The target is a BrnT family toxin from Acidobacteriota.

Target sequence: MRFDWNPEKAKENEKKHEGVSFEEAVQIFYDEKAVEDYDDEHSDAKEIRFVRIGNSSKRLLRVSFTVREDETDDEIIRIISVRKGKSKEEEIYYEQNR

Starting minibinder sequence: QSEEEIEERIRSIRRRLRRILMRIFRALLEALDEIEERIREAGGGDDPDVEEIVERLREYVREIMRIIYEIFLRILRVIAEAIRRRQ

In silico complex, binder last:
């Protein structure tokens, strides 16, 4: 798996969301118990988005992302935003994994 | 086989299936955009009743796509379990 993002958006996201970095967000993509869903409200034909709820080394996160195709058949996950999971995300994550 | 090789094989299958799914989703959303345009043309443009029909159609398609994605993830889980057990 490869990851990319807009560095300026990552900095803005850290300021907006209590210092949560996109580097930390990458970790939840290796959480086998993560919950993922299609983001129907923010998707369109130009950009299909998903949401992933998973644990980093520090805490539960909610990550918005899209997937890019490249010429090498590799998947590039583009991180759009990240924040700490709130009670709703905790309910989703722990209920699915009980 | 090592655990790392098993997990890489699972990730490879997920990449291929997700790529197919995203092409299908893009095609569906493009088709939906076209259908909505046709409905608006037939209804005369700025008709509020036409806009309500278009929004309801969009909501139905969005819900269907959410369900398709859930099924895709379930299929991936089954495939991953089968691969892990075979090794």
């Amino acid at each position: 798996m490869r990851f990319d993002w807009n560095p300026e958006k990552a900095k803005e996201n850290e300021k907006k969301h209590e210092g949560v970095s996109f580097e930390e967000a990458v970790q939840i993509f290796y959480d086998e118990k993560a919950v993922e869903d299609y983001d129907d409200e923010h998707s369109d034909a130009k950009e299909i988005r998903f949401v992933r709820i998973g644990n980093s080394s520090k805490r539960l996160l909610r990550v918005s992302f899209t997937v890019r195709e490249d010429e090498t058949d590799d998947e590039i996950i583009r991180i759009i935003s990240v924040r700490k999971g709130k009670s709703k995300e905790e309910e989703i994550y722990y209920e699915q994994n009980r | 086989q090592s655990e790392e090789e098993i997990e890489e094989r699972i990730r490879s299958i997920r990449r291929r299936l997700r790529r197919i799914l995203m092409r299908i989703f893009r095609a569906l959303l493009e088709a939906l955009d076209e259908i909505e345009e046709r409905i608006r043309e037939a209804g005369g443009g700025d008709d509020p009743d036409v806009e309500e029909i278009v929004e309801r159609l969009r909501e139905y398609v969005r819900e269907i796509m959410r369900i398709i994605y859930e099924i895709f993830l379930r299929i991936l889980r089954v495939i991953a379990e089968a691969i892990r057990r075979r090794q």

Every structure and outcome here comes from prediction, with nothing measured in a laboratory.

The first variant carries Y69F. Binder Tyr69, on helix 2, hydrogen-bonds to target Glu36 and lies against it and the strand residues Asp37, Tyr38 and Phe50. If tested, Y69F should come out ahead of the starting design, and it becomes the reference. Phenylalanine keeps all four neighbors without the hydrogen bond, and binder Leu21 now reaches target Phe50. In this setting, the ring appears to matter more than the hydroxyl.

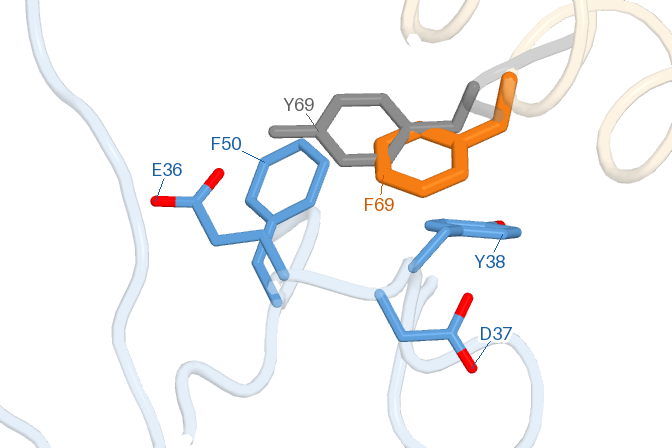
Y69F beside target Glu36, Asp37, Tyr38 and Phe50, with the old side chain gray, the new one orange and the target's residues blue. Each close-up shows one of several predicted models, with close polar atoms joined by dashes; a bond that most other predictions lack is treated as absent in the text.

R14N, L21M and F25A alter helix 1, where Arg14 sits near the like-charged target Arg52, Leu21 touches target Phe50, and Phe25 covers target Tyr38 and Ile48. The model expects binding to fall, so the reference stays. Asn14 only grazes the target, Met21 shifts to Tyr38, and Ala25 keeps only Ile48. Lost hydrophobic packing may outweigh any relief from repulsion, though the three effects cannot be separated.

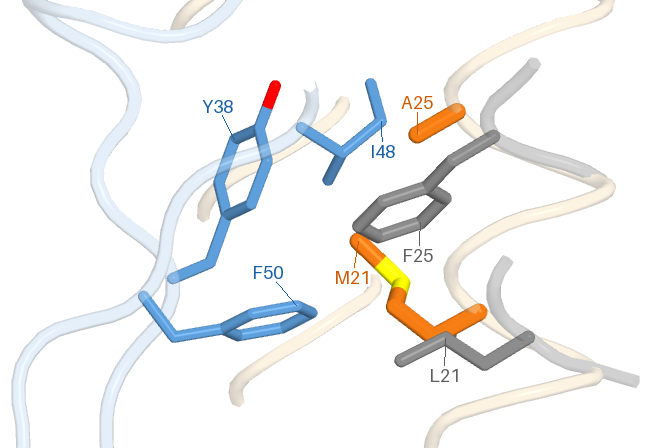
F25A and L21M with target Tyr38, Ile48 and Phe50.

R66G replaces a helix 2 arginine that forms salt bridges with target Asp37 and Asp40 and a hydrogen bond to the backbone of Tyr38. According to the prediction, the binder becomes much worse at holding the target, and the mutation is dropped. Glycine makes no lasting contact. The cost probably reflects those lost polar bonds, and perhaps glycine's tendency to weaken helices.

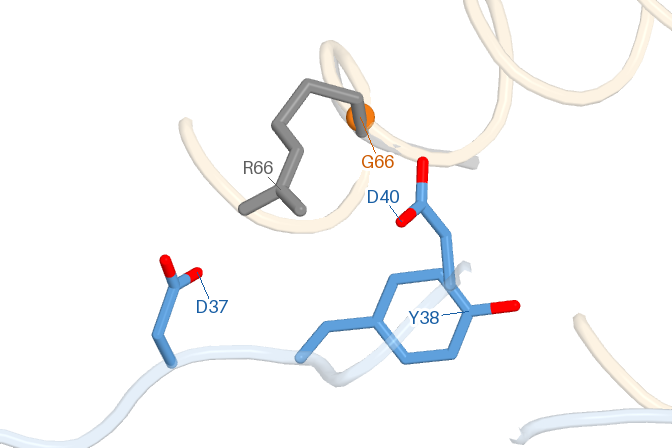
R66G with target Asp37, Tyr38 and Asp40.

E7A is paired with F69Y. Binder Glu7 lies against the similarly charged target Glu32, while Phe69 occupies its site on the strands. The modeled complex suggests that the pair loosens binding, and neither is kept. Ala7 leaves the interface. Tyr69 regains its bond to target Glu36, but binder Leu21 loses target Phe50 and Arg66 loses its backbone bond, so the hydroxyl may unsettle neighboring contacts here.

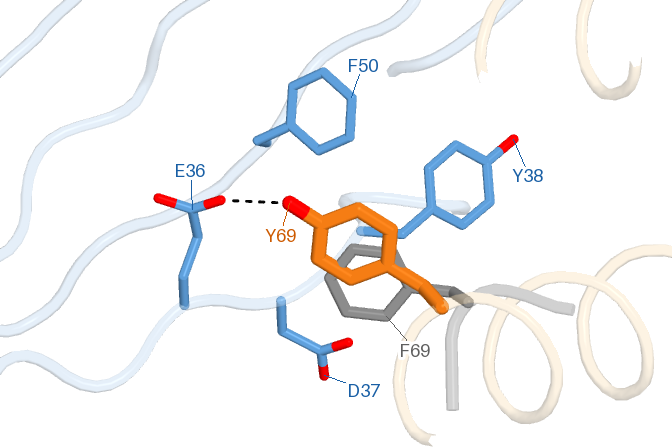
F69Y with target Glu36, Asp37, Tyr38 and Phe50.

The next variant combines S12E, R62K and R66G. Binder Ser12 has no steady partner, Arg62 rests on target Asp40, and Arg66 bridges target Asp37 and Asp40. The combination is predicted to be unfavorable for binding and is set aside. Glu12 finds no partner, and Lys62 adds a hydrogen bond to the Asp40 backbone, which apparently cannot make up for the contacts missing at Gly66.

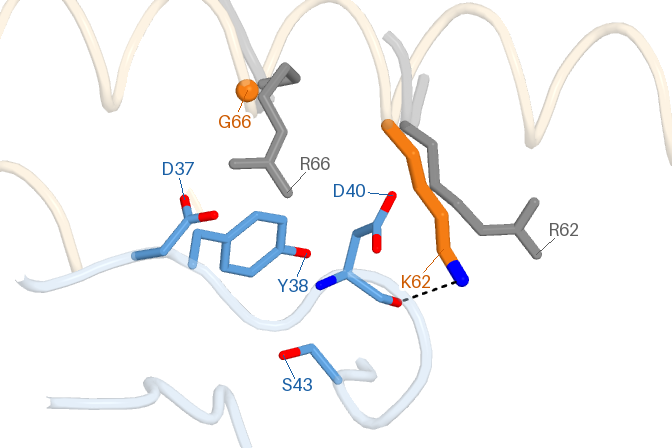
R66G and R62K with target Asp37, Tyr38, Asp40 and Ser43.

R15K, L29Q and E30Q all fall on helix 1. Arg15 pairs with target Asp74 and touches Glu75; Leu29 nestles against the target loop at Asp44, Ala45 and Ile48; Glu30 brushes Ala45. If tested, this variant should finish far behind the reference, which stands. Lys15 preserves arginine's contacts, but Gln29 keeps only Ala45 and Gln30 touches nothing consistently. A polar group replacing leucine's packing is a plausible cause, although it is not tested alone.

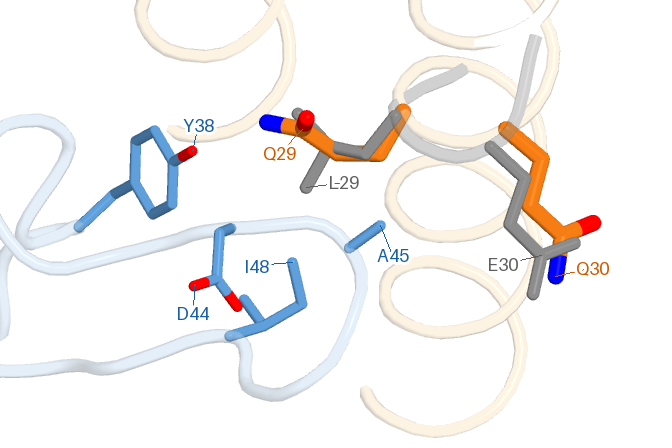
L29Q and E30Q with target Tyr38, Asp44, Ala45 and Ile48.

F69V exchanges the binder ring that lies across target Glu36, Asp37, Tyr38 and Phe50 for a small branched side chain. The model expects binding to fall sharply, and Phe69 stays. Valine only skims the first three residues and misses Phe50. Being hydrophobic seems insufficient at this position without an aromatic ring's reach and breadth.

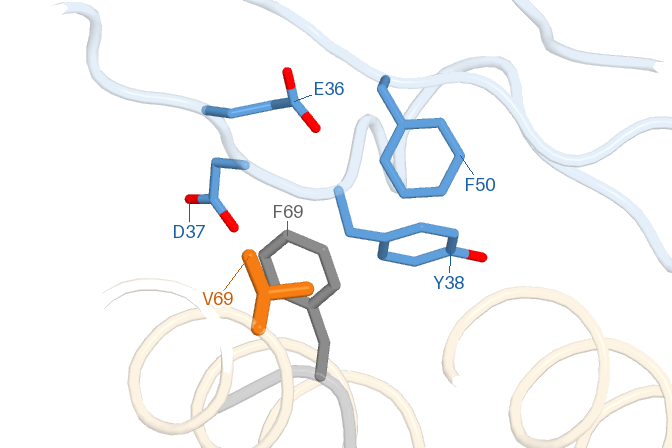
F69V with target Glu36, Asp37, Tyr38 and Phe50.

F69Y now comes with R74F, changing that same ring and a helix 2 arginine with no regular target contact. The prediction makes this binder worse at holding the target, so the reference is unchanged. Phe74 stays out of the interface. Tyr69 bonds to target Glu36, while Leu21's packing and Arg66's backbone bond disappear again. The repetition points toward tyrosine as the cause in this background.

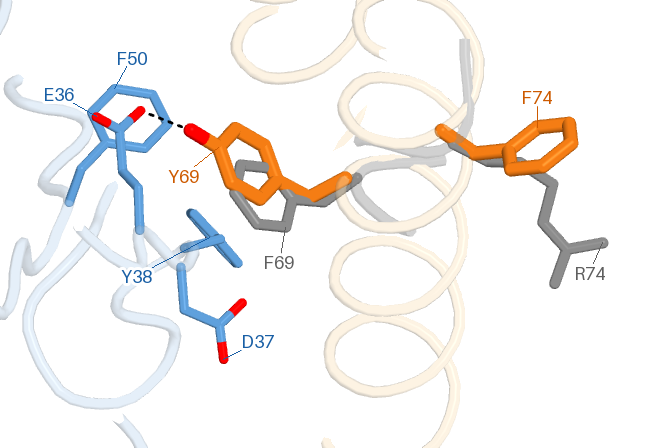
F69Y and R74F, with target Glu36, Asp37, Tyr38 and Phe50.

R11E reverses a helix 1 charge that only lightly touches target Met1, Phe29, Tyr30 and Glu32. The modeled complex suggests much looser binding, and the mutation is discarded. Glu11 sits near target Glu75, and binder Arg23 loses a salt bridge to target Glu69. Repulsion from this acidic surface is the likely reason that so peripheral a position matters.

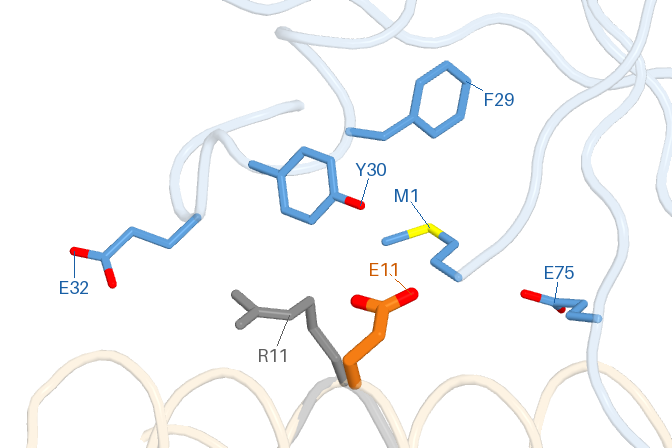
R11E with target Met1, Phe29, Tyr30, Glu32 and Glu75.

E63R reverses the charge of a helix 2 glutamate with no steady target partner. It is predicted to be neutral for binding and is not adopted. Arg63 also finds no partner, which may explain the indifference. The Arg23 salt bridge vanishes here too, so its loss alone need not be costly.

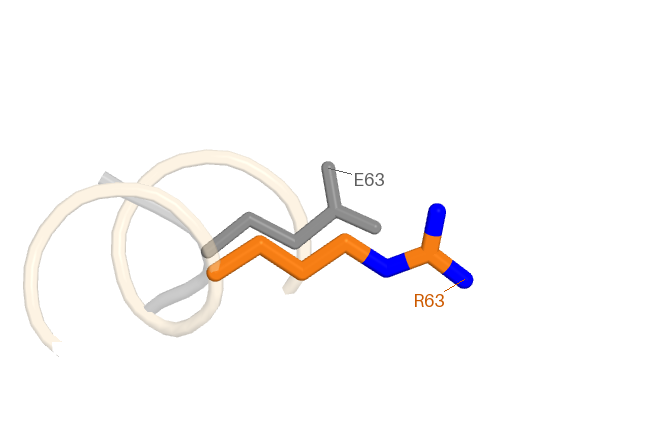
E63R, with no target residue near enough to draw.

R11N puts an uncharged amide in place of the binder arginine that skirts target Met1, Phe29, Tyr30 and Glu32. If tested, it should trail the reference, so Arg11 remains. Asn11 makes no stable contact, although binder Arg14 gains a salt bridge to target Glu75. Removing the positive charge costs less than reversing it, consistent with a longer-range attraction to the target.

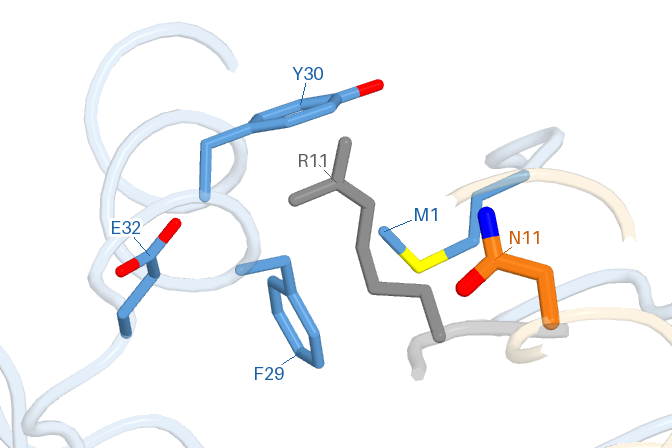
R11N with target Met1, Phe29, Tyr30 and Glu32.

R19P and E30Y change two helix 1 residues. Arg19 leans on target Glu69 and hydrogen-bonds to the backbone of Asp73, while Glu30 just reaches target Ala45. The model expects binding to fall, and neither is retained. Tyr30 packs against Ala45, and Pro19 keeps Glu69 but loses the hydrogen bond. Proline also distorts helices, making it the likelier culprit.

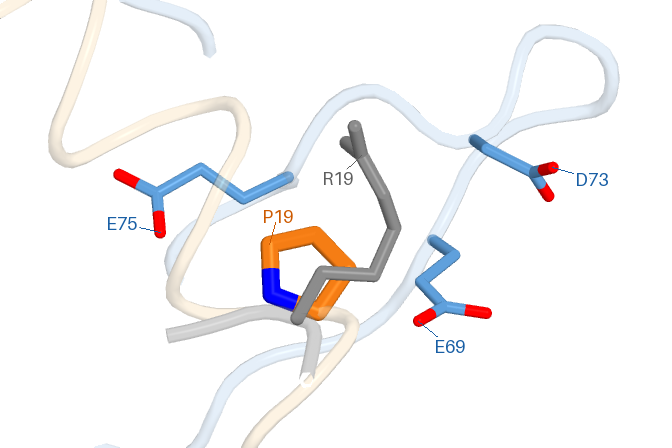
R19P with target Glu69, Asp73 and Glu75.

R18Q, F25L and L29F come together on helix 1. Arg18 forms salt bridges with target Glu36 and Glu75 and lies against Phe65 and Val67. Phe25 covers target Tyr38 and Ile48, and Leu29 meets Asp44, Ala45 and Ile48. According to the prediction, this binder holds the target far less well, and the reference stands. Leu25 and Phe29 keep their sites' contacts, the latter adding target Ser43, but Gln18 retains only Val67. Suspicion falls on the missing salt bridges.

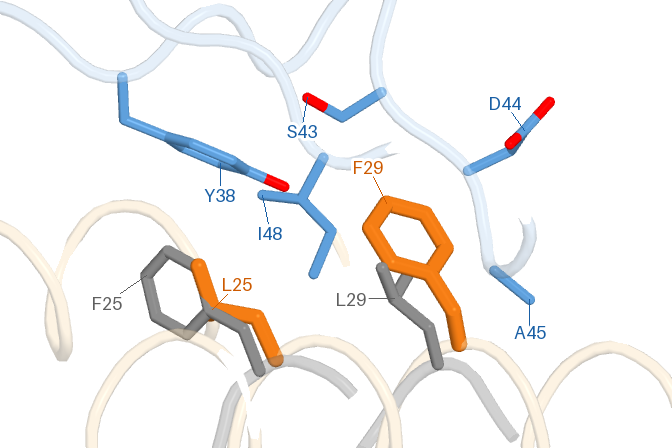
L29F and F25L with target Tyr38, Ser43, Asp44, Ala45 and Ile48.

M22I, R62K and M65Q span both helices. Met22 sits on the hydrophobic patch of target Ile48, Phe50 and Val67, Arg62 touches target Asp40, and Met65 touches target Tyr38. The modeled complex suggests tighter binding, and this variant becomes the reference. Ile22 and Lys62 keep the same partners, while Gln65 adds a hydrogen bond to Tyr38. That bond, or isoleucine's more rigid shape, may help, but no mutation can be credited individually.

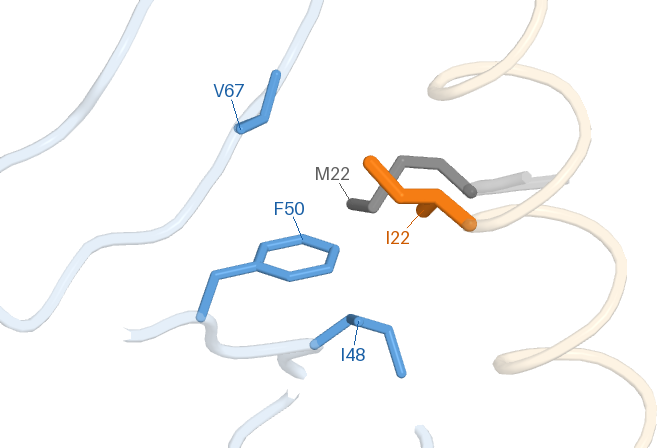
M22I with target Ile48, Phe50 and Val67.

R18Q is now made alone. In this reference, binder Arg18 bridges target Glu36 and Glu75 and rests on Phe50 and Val67. The mutation is predicted to be strongly unfavorable and is rejected. The model cannot place the binder with confidence, so no new contacts can be described. Arginine's charge and length appear to anchor the interface in a way that shorter, neutral glutamine cannot.

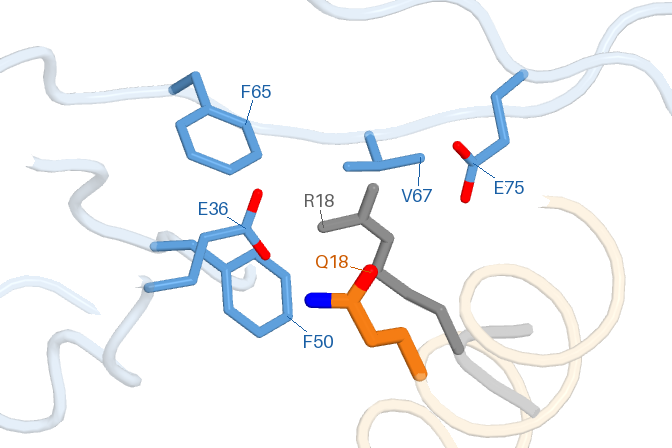
R18Q, with the variant laid onto the earlier design's pose beside target Glu36, Phe50, Phe65, Val67 and Glu75.

E63R and F69Y are combined on helix 2, where Glu63 has no steady partner and Phe69 touches target Glu36, Asp37, Tyr38 and Phe50. If tested, the pair should come out ahead, and it becomes the reference. Arg63 remains free, and Tyr69 touches only Asp37 and Tyr38, without bonding to Glu36. Binder Ser12 and Arg16 gain a hydrogen bond and a salt bridge, respectively, to target Asp73. The local contacts do not explain the gain, which may reflect a shifted pose or greater positive charge. A mutation's effect can depend on the sequence around it.

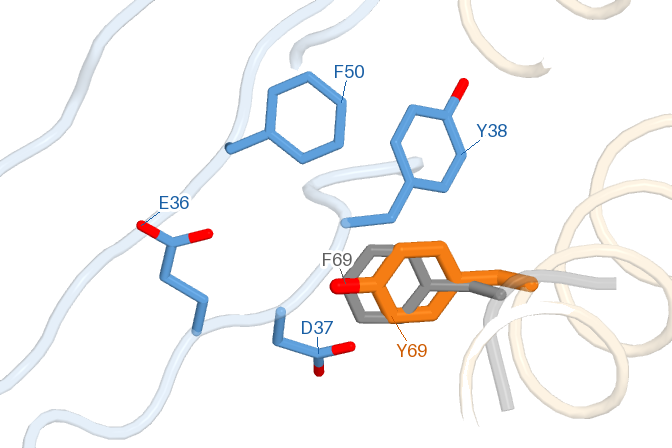
F69Y with target Glu36, Asp37, Tyr38 and Phe50.

S12E, A42I and R66G follow. Binder Ser12 now hydrogen-bonds to target Asp73, Ala42 is outside the interface, and Arg66 holds target Asp37, Asp40 and the Tyr38 backbone. The model expects binding to fall, and none is kept. Glu12 and Ile42 have no steady partners, Gly66 hardly meets the target, and Arg16 loses its salt bridge. New hydrogen bonds from binder Lys62 and Tyr69 apparently fail to compensate for losses at two acidic sites.

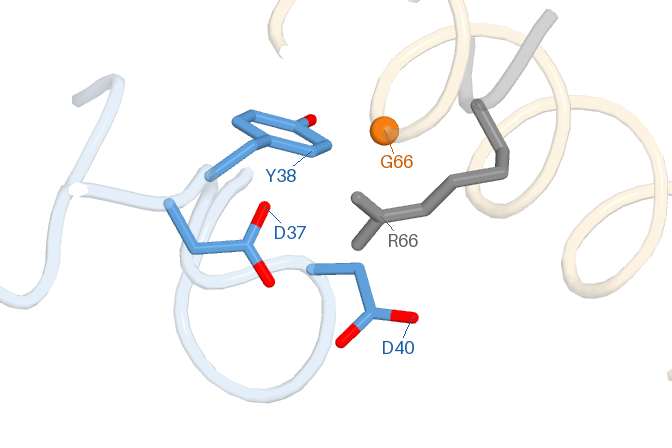
R66G with target Asp37, Tyr38 and Asp40.

D49E and F72M change helix 2 residues that make no sustained target contact. According to the prediction, the binder is no better or worse at holding the target, so the reference stays. Both new side chains remain outside the interface. Binder Ser12 and Arg16 lose their links to target Asp73, suggesting that these links are dispensable.

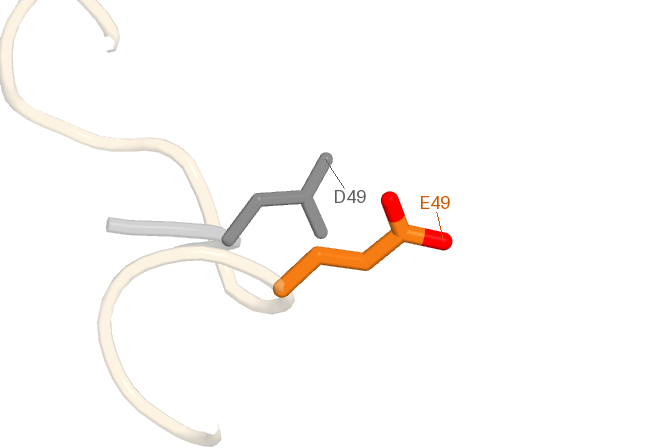
D49E, with no target residue near enough to draw.

I13L on helix 1 joins P48E and L73E on helix 2, at three positions without steady target contacts. The modeled complex suggests looser binding, and the variant is set aside. Binder Glu73 now grazes target Glu36, the other two stay clear, and hydrogen bonds from binder Ser12 and Arg15 to target Asp73 disappear. Adding two negative charges against an acidic target is a plausible, though unisolated, cause.

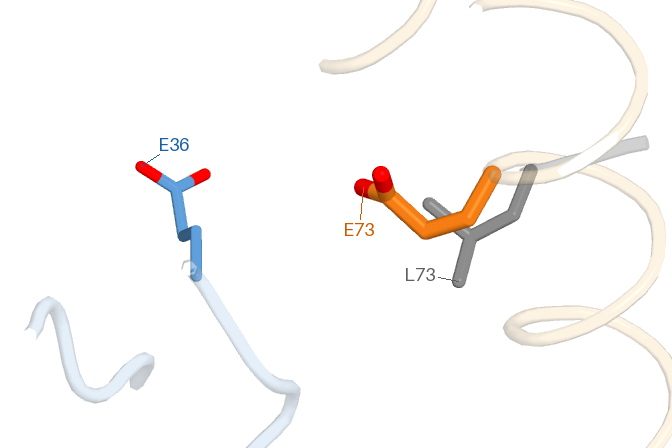
L73E with target Glu36.

The best design is the reference established by E63R and F69Y. It differs from the start by M22I, R62K, E63R and M65Q, with position 69 back at tyrosine. Its modeled interface is confident, and it is predicted to bind far better than the starting design.

Final sequence: QSEEEIEERIRSIRRRLRRILIRIFRALLEALDEIEERIREAGGGDDPDVEEIVERLREYVKRIQRIIYEIFLRILRVIAEAIRRRQ

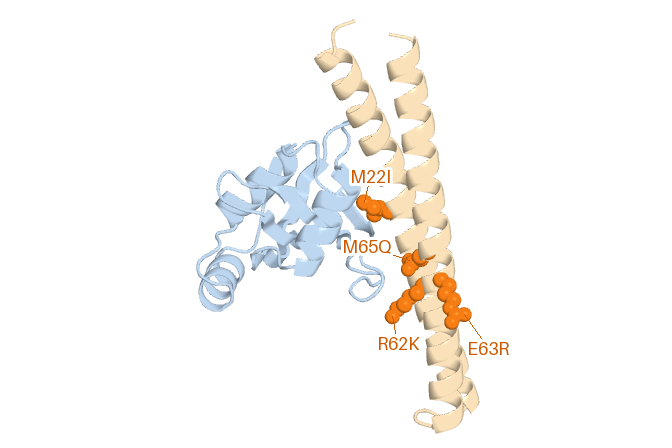
The final complex, with the target pale blue, the binder pale orange and side chains that differ from the start as orange spheres.

Against this target, the predictions favor positive charges surrounding a hydrophobic center. The clearest anchors are binder Arg18, between target Glu36 and Glu75, and binder Arg66, beside target Asp37 and Asp40. Arginine is also preferred at binder position 11, despite its slight contact. Binder position 69 calls for an aromatic ring against target Asp37 and Tyr38, with the choice of phenylalanine or tyrosine depending on the background.

Evidence from combined mutations supports substantial nonpolar side chains at binder positions 21, 22, 25 and 29, covering target Tyr38, Ala45, Ile48, Phe50 and Val67, and a hydrogen-bonding glutamine at binder position 65. The predictions discourage removing the anchoring arginines, shrinking the aromatic residues, placing acids near the target's carboxylates, and putting proline or glycine into the contacting stretches of helix.